# Side-chain changes in a minibinder against a short-chain dehydrogenase

The target was a short-chain dehydrogenase from Pseudomonadota.

Target sequence: MTSTAVVIGATGGIGGAIARELKGGGRYDRLVALCRSGNSVDGFEAGTIDVEDEETVQRAAAQVGEADLVIVATGLLHGDGYGPEKTYRSLSEEGLARAFQVNAIGPALVAKHFLPLLRREGRSVFAALSARVGSIADNRLGGWYGYRASKAALNQLIRTLAIEHRRKFPNSLCVALHPGTVDTALSKPFQSNVAEDKLFSAAYAARQLLTVIDGLDPEQTGRIFAWDGQEIEP

Starting sequence of the 73-residue minibinder: VTDEEWDRLFDEAEAIFNAAKEKLKALLKEANKNNPSEGDFTDDQVNDYVEEYGKDIFMYEFKKYLDAYKASQ

A model of the two together, with the target as the first chain:
Amino acid sequence: MTSTAVVIGATGGIGGAIARELKGGGRYDRLVALCRSGNSVDGFEAGTIDVEDEETVQRAAAQVGEADLVIVATGLLHGDGYGPEKTYRSLSEEGLARAFQVNAIGPALVAKHFLPLLRREGRSVFAALSARVGSIADNRLGGWYGYRASKAALNQLIRTLAIEHRRKFPNSLCVALHPGTVDTALSKPFQSNVAEDKLFSAAYAARQLLTVIDGLDPEQTGRIFAWDGQEIEP
Amino acid sequence: VTDEEWDRLFDEAEAIFNAAKEKLKALLKEANKNNPSEGDFTDDQVNDYVEEYGKDIFMYEFKKYLDAYKASQ
């Protein structure tokens, strides 16, 4: 039986790092890297996926077939003038719609086509990158409306998907992951000095996320976990 | 704080954070050169990682900045 790991968004910063760690770890017989460009990642079967175009998602799922691990590392609103809304006066229909399309709708449509690919026998995992700021329970500061709301929507979709998927796939997990750090040297951007022995590199982040994934029990499906294994309340 | 204070402090924190992100990008690019076994990341991949990673961190760091301002009043 061929074990398969799939990384969506594999040419991005975090997605690329996850791909490299999967290759170096040697745990999976088949490695598939999917991104918008279709560019290859060394040691991976390449493919095209645009999470904003469901037909490409369906074709990518057909290319993959069966999978033991699917990681959605599509990022996000990185670049292109989308920044935090500091007050509700900065809300725009276009900005909100864009945040939801990229952060919630895209990953949900990926799950629609990729959850059926998870192996029924044995352990399998679908994981999507989310964010701690999407936690409603943790939100004390406010601000950044579209990002927070769209990541909260993702967290709800992951929970709902997990409940339904577990009925047929009791050994599968559908989880959300927060790739960032909490109170490390890398979380102090207001300081001019970051000790090199405390750099939170992309490779380190990827190793931490994969360690979390490997440690999860199927009963933990539908939940949100930080890179250090801490559960984040929705 | 007032709306005017919130707006000003947000802009100040954002400027500080953006400068710190550029410093972090430089440090990570240098670390990659010094440790190629960590991965063969392009400068674009490092930039992308820092920008994505920074999205969650900023709101936490702004909260700390705001709290420090309040304590100094």

All structures, and all gains, losses and ties in binding, were computed estimates rather than measurements.

## The second helix and its flanking contacts

The first trial combined F10W in the binder's first helix with Y53Q in its second. F10 had rested on target P84 and K86, while Y53 had touched target G180, T181, L186 and F200 and hydrogen-bonded to the T181 backbone. Given these changes, the variant was expected to surpass the starting design in binding, and it became the parent, the design on which further changes were made. W10 kept the same partners, Q53 only grazed the target, and binder D3 gained a salt bridge to target R89. A broader ring at 10 or less crowding at 53 may have helped, but the effects were not separated.

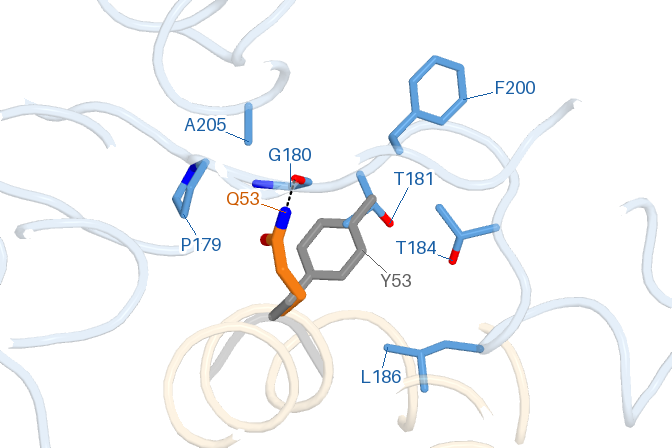
Y53Q beside target G180, T181, L186 and F200, with the old side chain gray, the new one orange and target residues blue. Here and below, any dashes link polar atoms that lie close in one sampled model; only those that persist from model to model count as bonds in the text.

Trial 2 placed E52R and M59R in the second helix. E52 had touched target I14 and hydrogen-bonded to its backbone, and M59 had lain against target V133, L141 and W144. With both arginines, predicted binding came out far weaker than for the parent, which was retained. No reliable bound structure emerged. Arginine cannot replace glutamate as an acceptor for a backbone amide, and its charge would suit the nonpolar surroundings of 59 poorly, so either change could have been responsible.

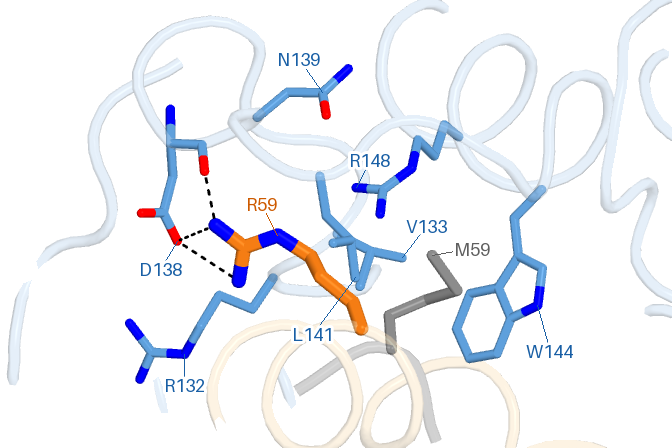
M59R with target V133, L141, W144 and R148.

Trial 3 made M59P alone, again replacing the methionine that met target V133, L141 and W144. In the predictions this variant looked like a better binder than the parent, and it was carried forward. P59 kept V133 and W144 but not L141. Binder W10 reached target W144, binder E52 gained a hydrogen bond to the target G13 backbone, and binder D56 moved its hydrogen bond from target H178 to Y147. Proline usually strains a helix, but here its compact ring may have let neighbouring residues settle more favourably.

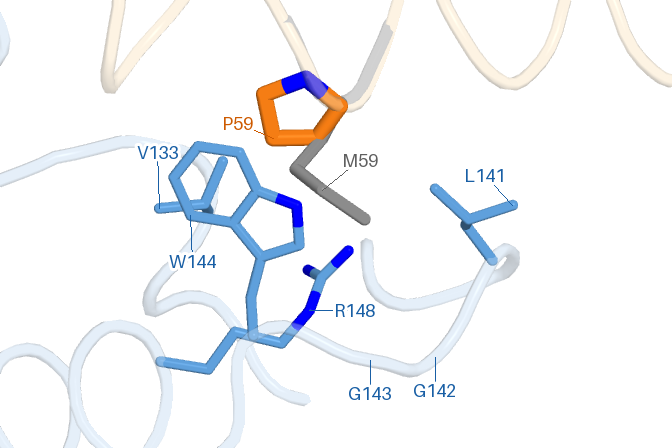
M59P with target V133, L141 and W144.

Trial 4 paired F17L in the first helix with E38S in the connecting loop. F17 had leaned on target L186, and E38 had just brushed target A203. The variant was predicted to bind the target worse and was set aside. L17 still met L186, and S38 lay at the edge of target R20. Despite some new packing elsewhere, binder E52 lost its hydrogen bonds to the backbone of target G13 and I14, an indirect loss that may explain the decline.

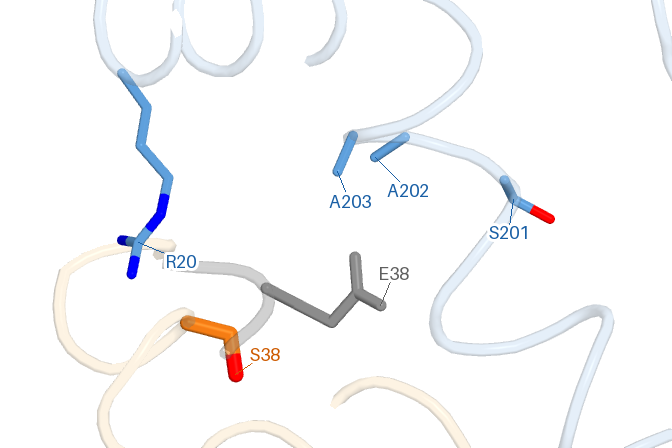
E38S with target R20, S201, A202 and A203.

Trial 5 introduced D56F and P59W in the second helix. D56 had hydrogen-bonded to target Y147 and touched H178, while P59 had sat against target V133 and W144. Given this pair, the variant was expected to fall far short of the parent in binding, and neither change was kept. The binder could not be placed with confidence. Two large rings about one turn apart plausibly overfilled the available space.

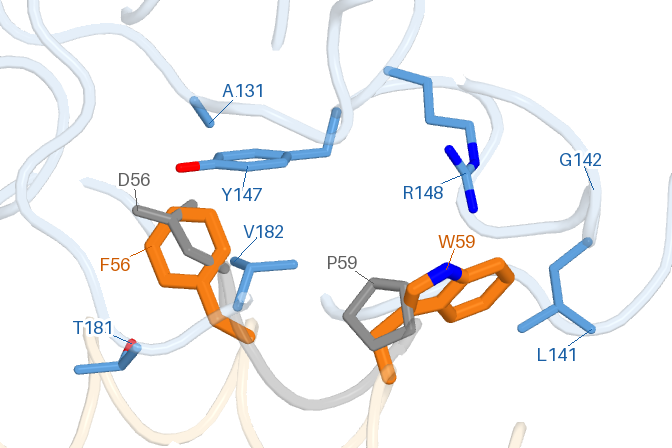
D56F and P59W with target A131, L141, Y147 and R148.

Trial 6 joined F41T in the loop to K55M in the second helix. F41 had covered target A17, R20 and A202, and K55 had run alongside target W144 and Y147. With these changes, computed binding came out stronger, and the variant became the parent. T41 hydrogen-bonded to R20. M55 nestled among target L77, H78, P84 and Y147, and its backbone hydrogen-bonded to W144. An uncharged chain probably suited this largely nonpolar pocket better than lysine, although threonine may have contributed too.

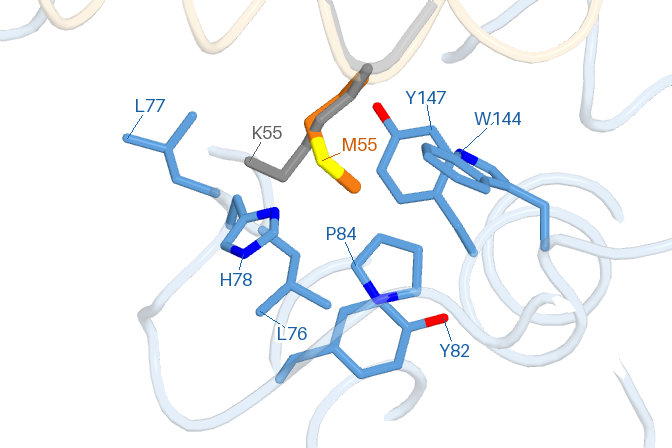
K55M with target L77, H78, P84, W144 and Y147.

## Contacts with the target's loops

Trial 7 changed the first helix through W6E and A20L. W6 had hydrogen-bonded to the backbone of target K86 and lain on L141, and A20 had touched target P189. As modelled, the variant looked like a much worse binder than the parent and was dropped. E6 found no lasting partner, whereas L20 still met P189. Loss of the indole, which offers both a donor and a nonpolar face, was the likelier cause, though crowding by leucine could not be excluded.

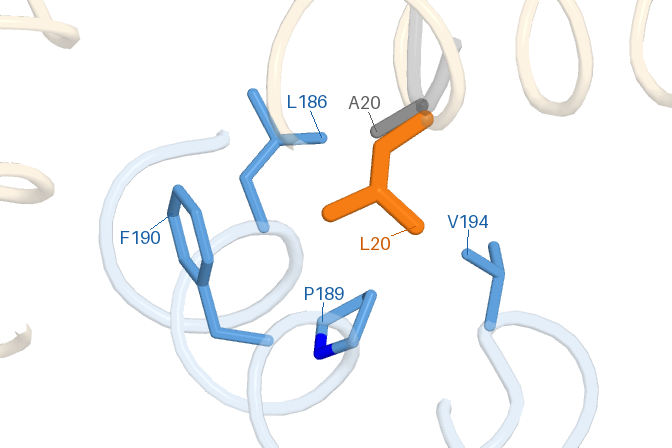
A20L with target L186, P189 and F190.

Trial 8 tested Y49F in the second helix. The tyrosine ring had sat among target G13, I14, F200, S201, A202 and A205, with hydrogen bonds to the backbone of F200 and S201. The variant was predicted to bind about as well as the parent, so tyrosine stayed. F49 preserved all the packing without those hydrogen bonds, suggesting that the ring mattered more than its hydroxyl.

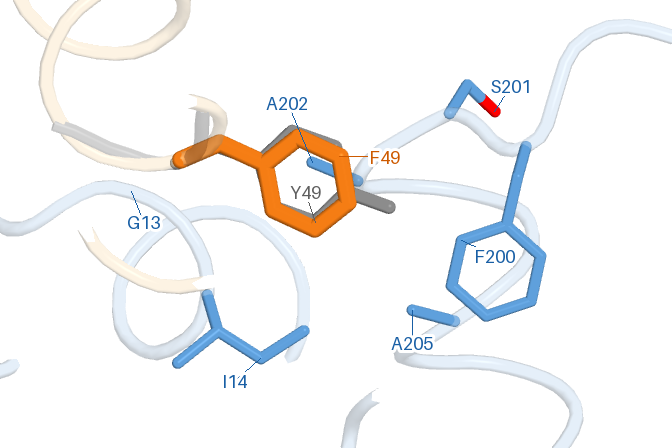
Y49F with target G13, I14, F200 and S201.

Trial 9 made Q53L, replacing a glutamine that in this parent hydrogen-bonded to the backbone of target P179. Given leucine, the variant was expected to roughly equal the parent in binding, and it was not adopted. L53 made nonpolar contact with target P179 and F200, which may have offset the missing hydrogen bond.

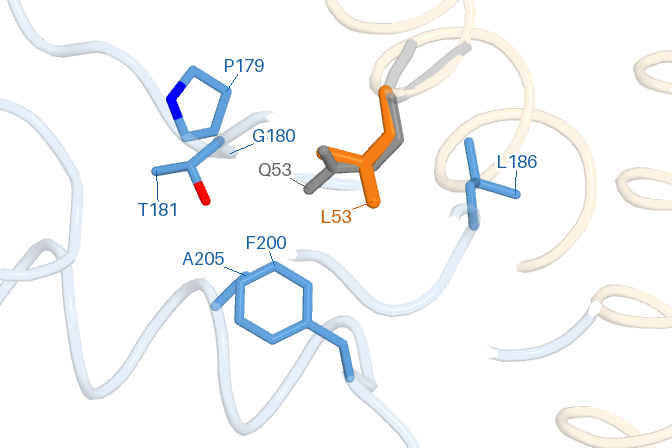
Q53L with target P179, G180 and F200.

Trial 10 combined E38L in the loop with Q45T early in the second helix. E38 had touched target A203, and Q45 had hydrogen-bonded to target R20 and the T11 backbone. With this pair, predicted binding came out weaker, and the parent stood. The L38 backbone bonded to target S201, while T45 merely rested on target G13. Binder Q53 also lost its bond to target P179. Threonine was probably too short to reach glutamine's partners, although its effect was not isolated.

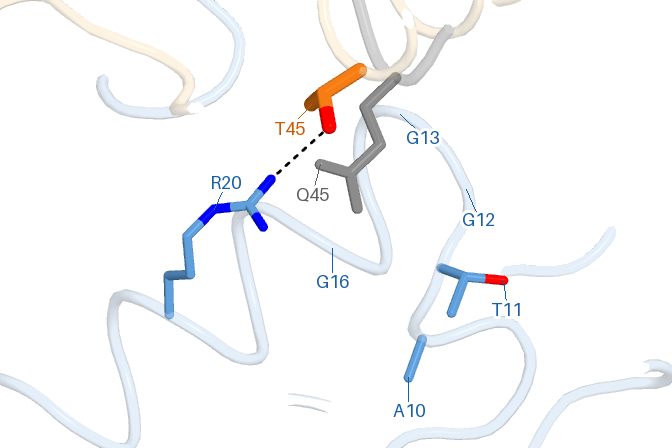
Q45T with target T11, G13 and R20.

Trial 11 introduced E38F and E61F, replacing the loop glutamate beside target A203 and a second-helix glutamate beside target S187. In the computation the variant looked like neither a better nor a worse binder, and the parent was kept. F38 met target S201, and F61 stayed on S187. Small polar partners presumably gave the rings little surface to bury.

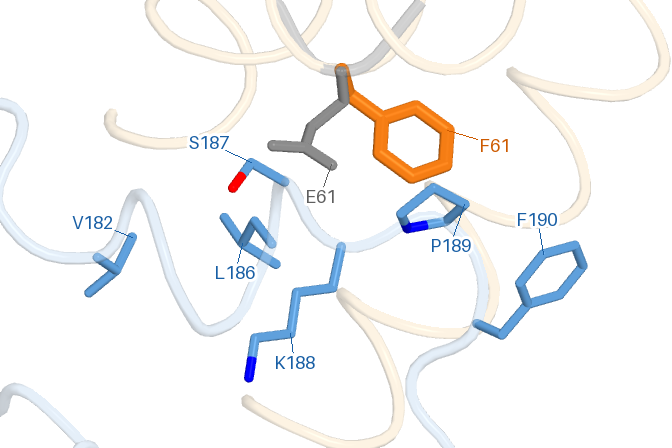
E61F with target L186, S187, P189 and F190.

## The later turns of the second helix

Trial 12 made P59S, removing the ring that lay against target V133 and W144. The variant was predicted to bind worse, and proline remained. S59 touched only W144. Its neighbour Y60 lost both its contact with target V133 and its hydrogen bond to target D138, and binder Q53 lost its bond to target P179. Small size alone thus seemed insufficient at 59, where proline's nonpolar ring or its effect on the backbone probably mattered.

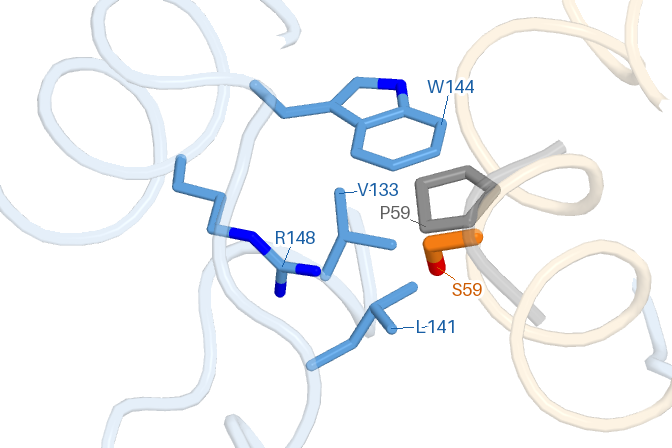
P59S with target V133, L141 and W144.

Trial 13 paired D56Y with E61F. D56 had engaged target Y147 and H178, and E61 had touched target S187. Given the two aromatics, the variant was expected to bind on a par with the parent, which was retained. Y56 spread over target A131, H178, P179 and G180, and F61 met target P189. Packing may have compensated for the lost hydrogen bond to Y147. That a ring fitted at 56 also pointed to P59W as the likelier problem in trial 5.

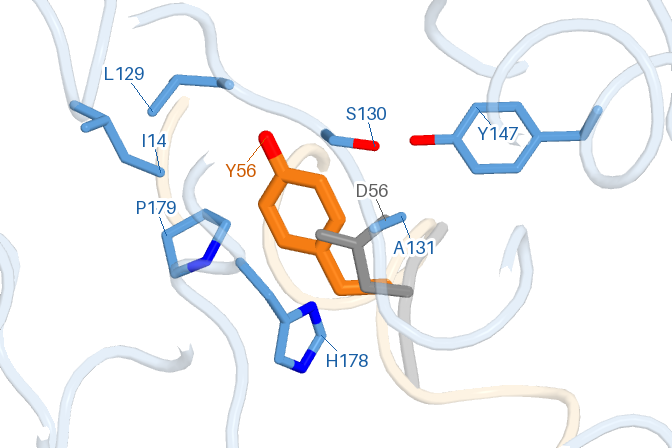
D56Y with target A131, Y147, H178 and P179.

Trial 14 combined L27F in the first helix with F62P in the second. L27 had contacted target L199, and F62 had contacted target L141. With these changes, modelled binding came out far weaker, and both were discarded. There was no dependable structure to interpret. Another proline so close to P59 may have disrupted the helix, although the larger side chain at 27 might also have interfered.

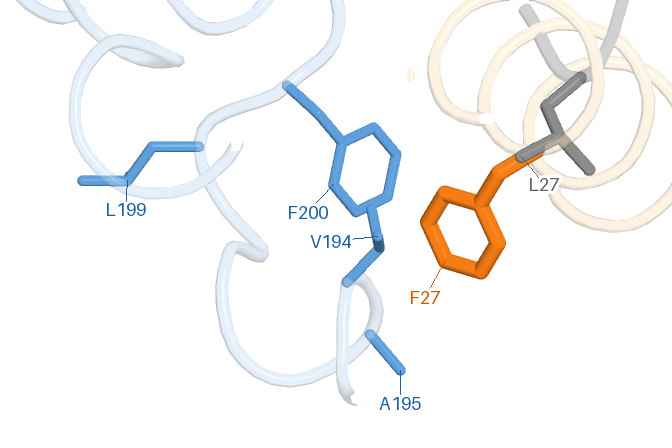
L27F with target V194, A195, L199 and F200.

Trial 15 made G54W and K64N in the second helix. G54 had scarcely reached target L186, and K64 had skimmed target V182 and S187. By prediction, the variant looked no better or worse a binder than the parent and was not taken forward. W54 reached target H78 and W144, while N64 had no consistent partner. Binder F17 and K21 lost target L186, and binder A20 lost target P189, so the new packing may have been cancelled along the first helix.

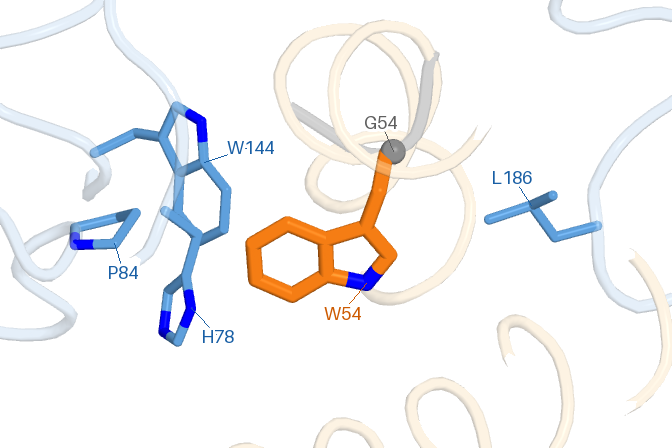
G54W with target H78, P84, W144 and L186.

## The edges of the interface

Trial 16 brought together A31F in the first helix and I57A and E61F in the second. A31 had been marginally in contact with target L199, I57 had pressed on target T181 and L186, and E61 had touched target S187. The variant was predicted to bind better and became the parent. F31 packed against L199, A57 made only glancing contacts, and F61 had no stable partner, while binder Q53 now met target V182. Since earlier variants containing E61F had been neutral, added packing at 31 or relief of crowding at 57 seemed likelier explanations, though neither was tested alone.

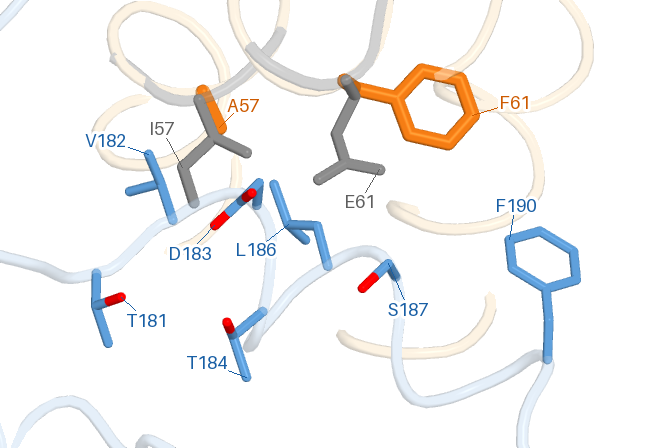
I57A and E61F with target T181, V182, L186 and S187.

Trial 17 paired D7E in the first helix with F61L. D7 had lain against target K86, and F61 had lacked a regular contact. Given these changes, the variant was expected to about match the parent in binding, and neither was kept. E7 touched target K86 and T87 and formed a salt bridge with R89, while L61 met target L186, S187 and F190. The added contacts did not explain the unchanged result.

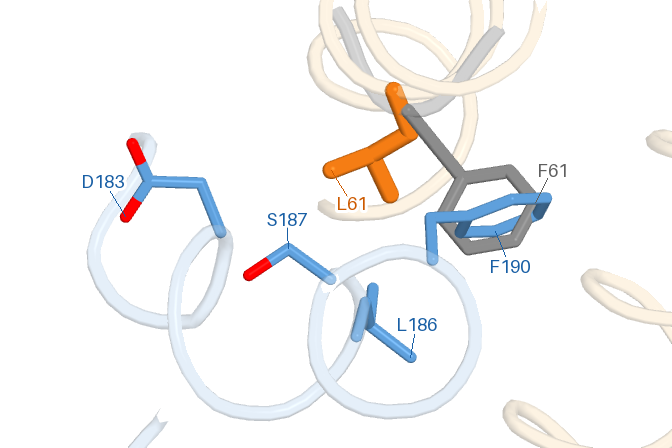
F61L with target L186, S187 and F190.

Trial 18 made D48S in the second helix, where aspartate had only brushed target G12 and G13. With serine, predicted binding came out about equal to that of the parent, which was left unchanged. S48 touched the same glycines just as lightly, suggesting that neither side chain contributed much.

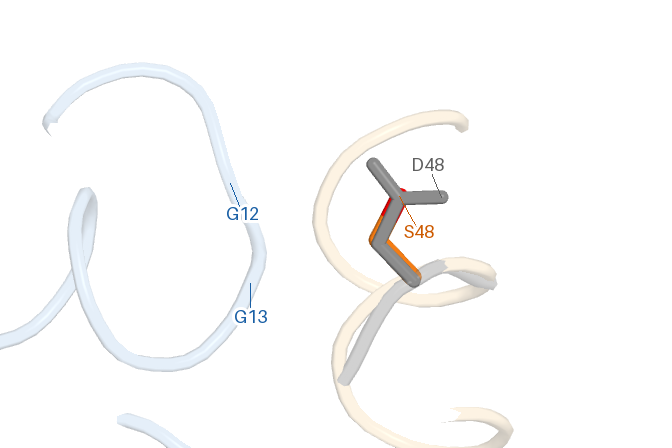
D48S with target G12 and G13.

## The interface as a whole

The best design overall came from trial 16 and was predicted to bind far better than the start. It carried F10W, A31F, F41T, Y53Q, K55M, I57A, M59P and E61F, and its interface was modelled with confidence.

Its sequence was: VTDEEWDRLWDEAEAIFNAAKEKLKALLKEFNKNNPSEGDTTDDQVNDYVEEQGMDAFPYFFKKYLDAYKASQ

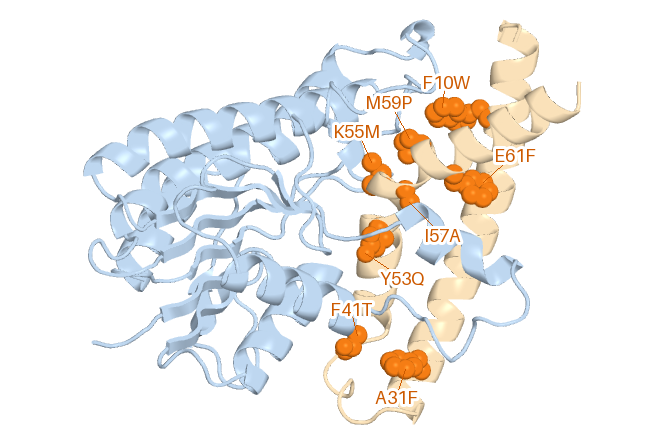
The whole final complex, with the target pale blue, the binder pale orange and side chains that differ from the start as orange spheres.

The predictions favoured a second helix that fitted closely along the target. It presented an aromatic ring at 49, with or without a hydroxyl, and a hydrogen-bond acceptor at 52 for the backbone of target G13 and I14. Methionine at 55 and proline at 59 flanked target W144, with binder Y60 reaching target V133 and D138. The preference at 59 was the best supported, since proline outperformed both methionine and serine in single changes.

Around this core, and on the weaker evidence of combined changes, the predictions favoured tryptophans at binder positions 6 and 10 near target K86, phenylalanine at 31 against target L199, and threonine at 41 and glutamine at 45 bonding to target R20. A medium-sized residue served at 53 and a small one at 57, while positions 48, 56 and 61 tolerated alternatives.

The changes to avoid were serine at 59 and, subject to the same caution about pairs, arginine at 52 or 59, tryptophan at 59, proline at 62, glutamate at 6, and shorter side chains at 17 or 45. Extra contacts alone did not reliably improve predicted binding.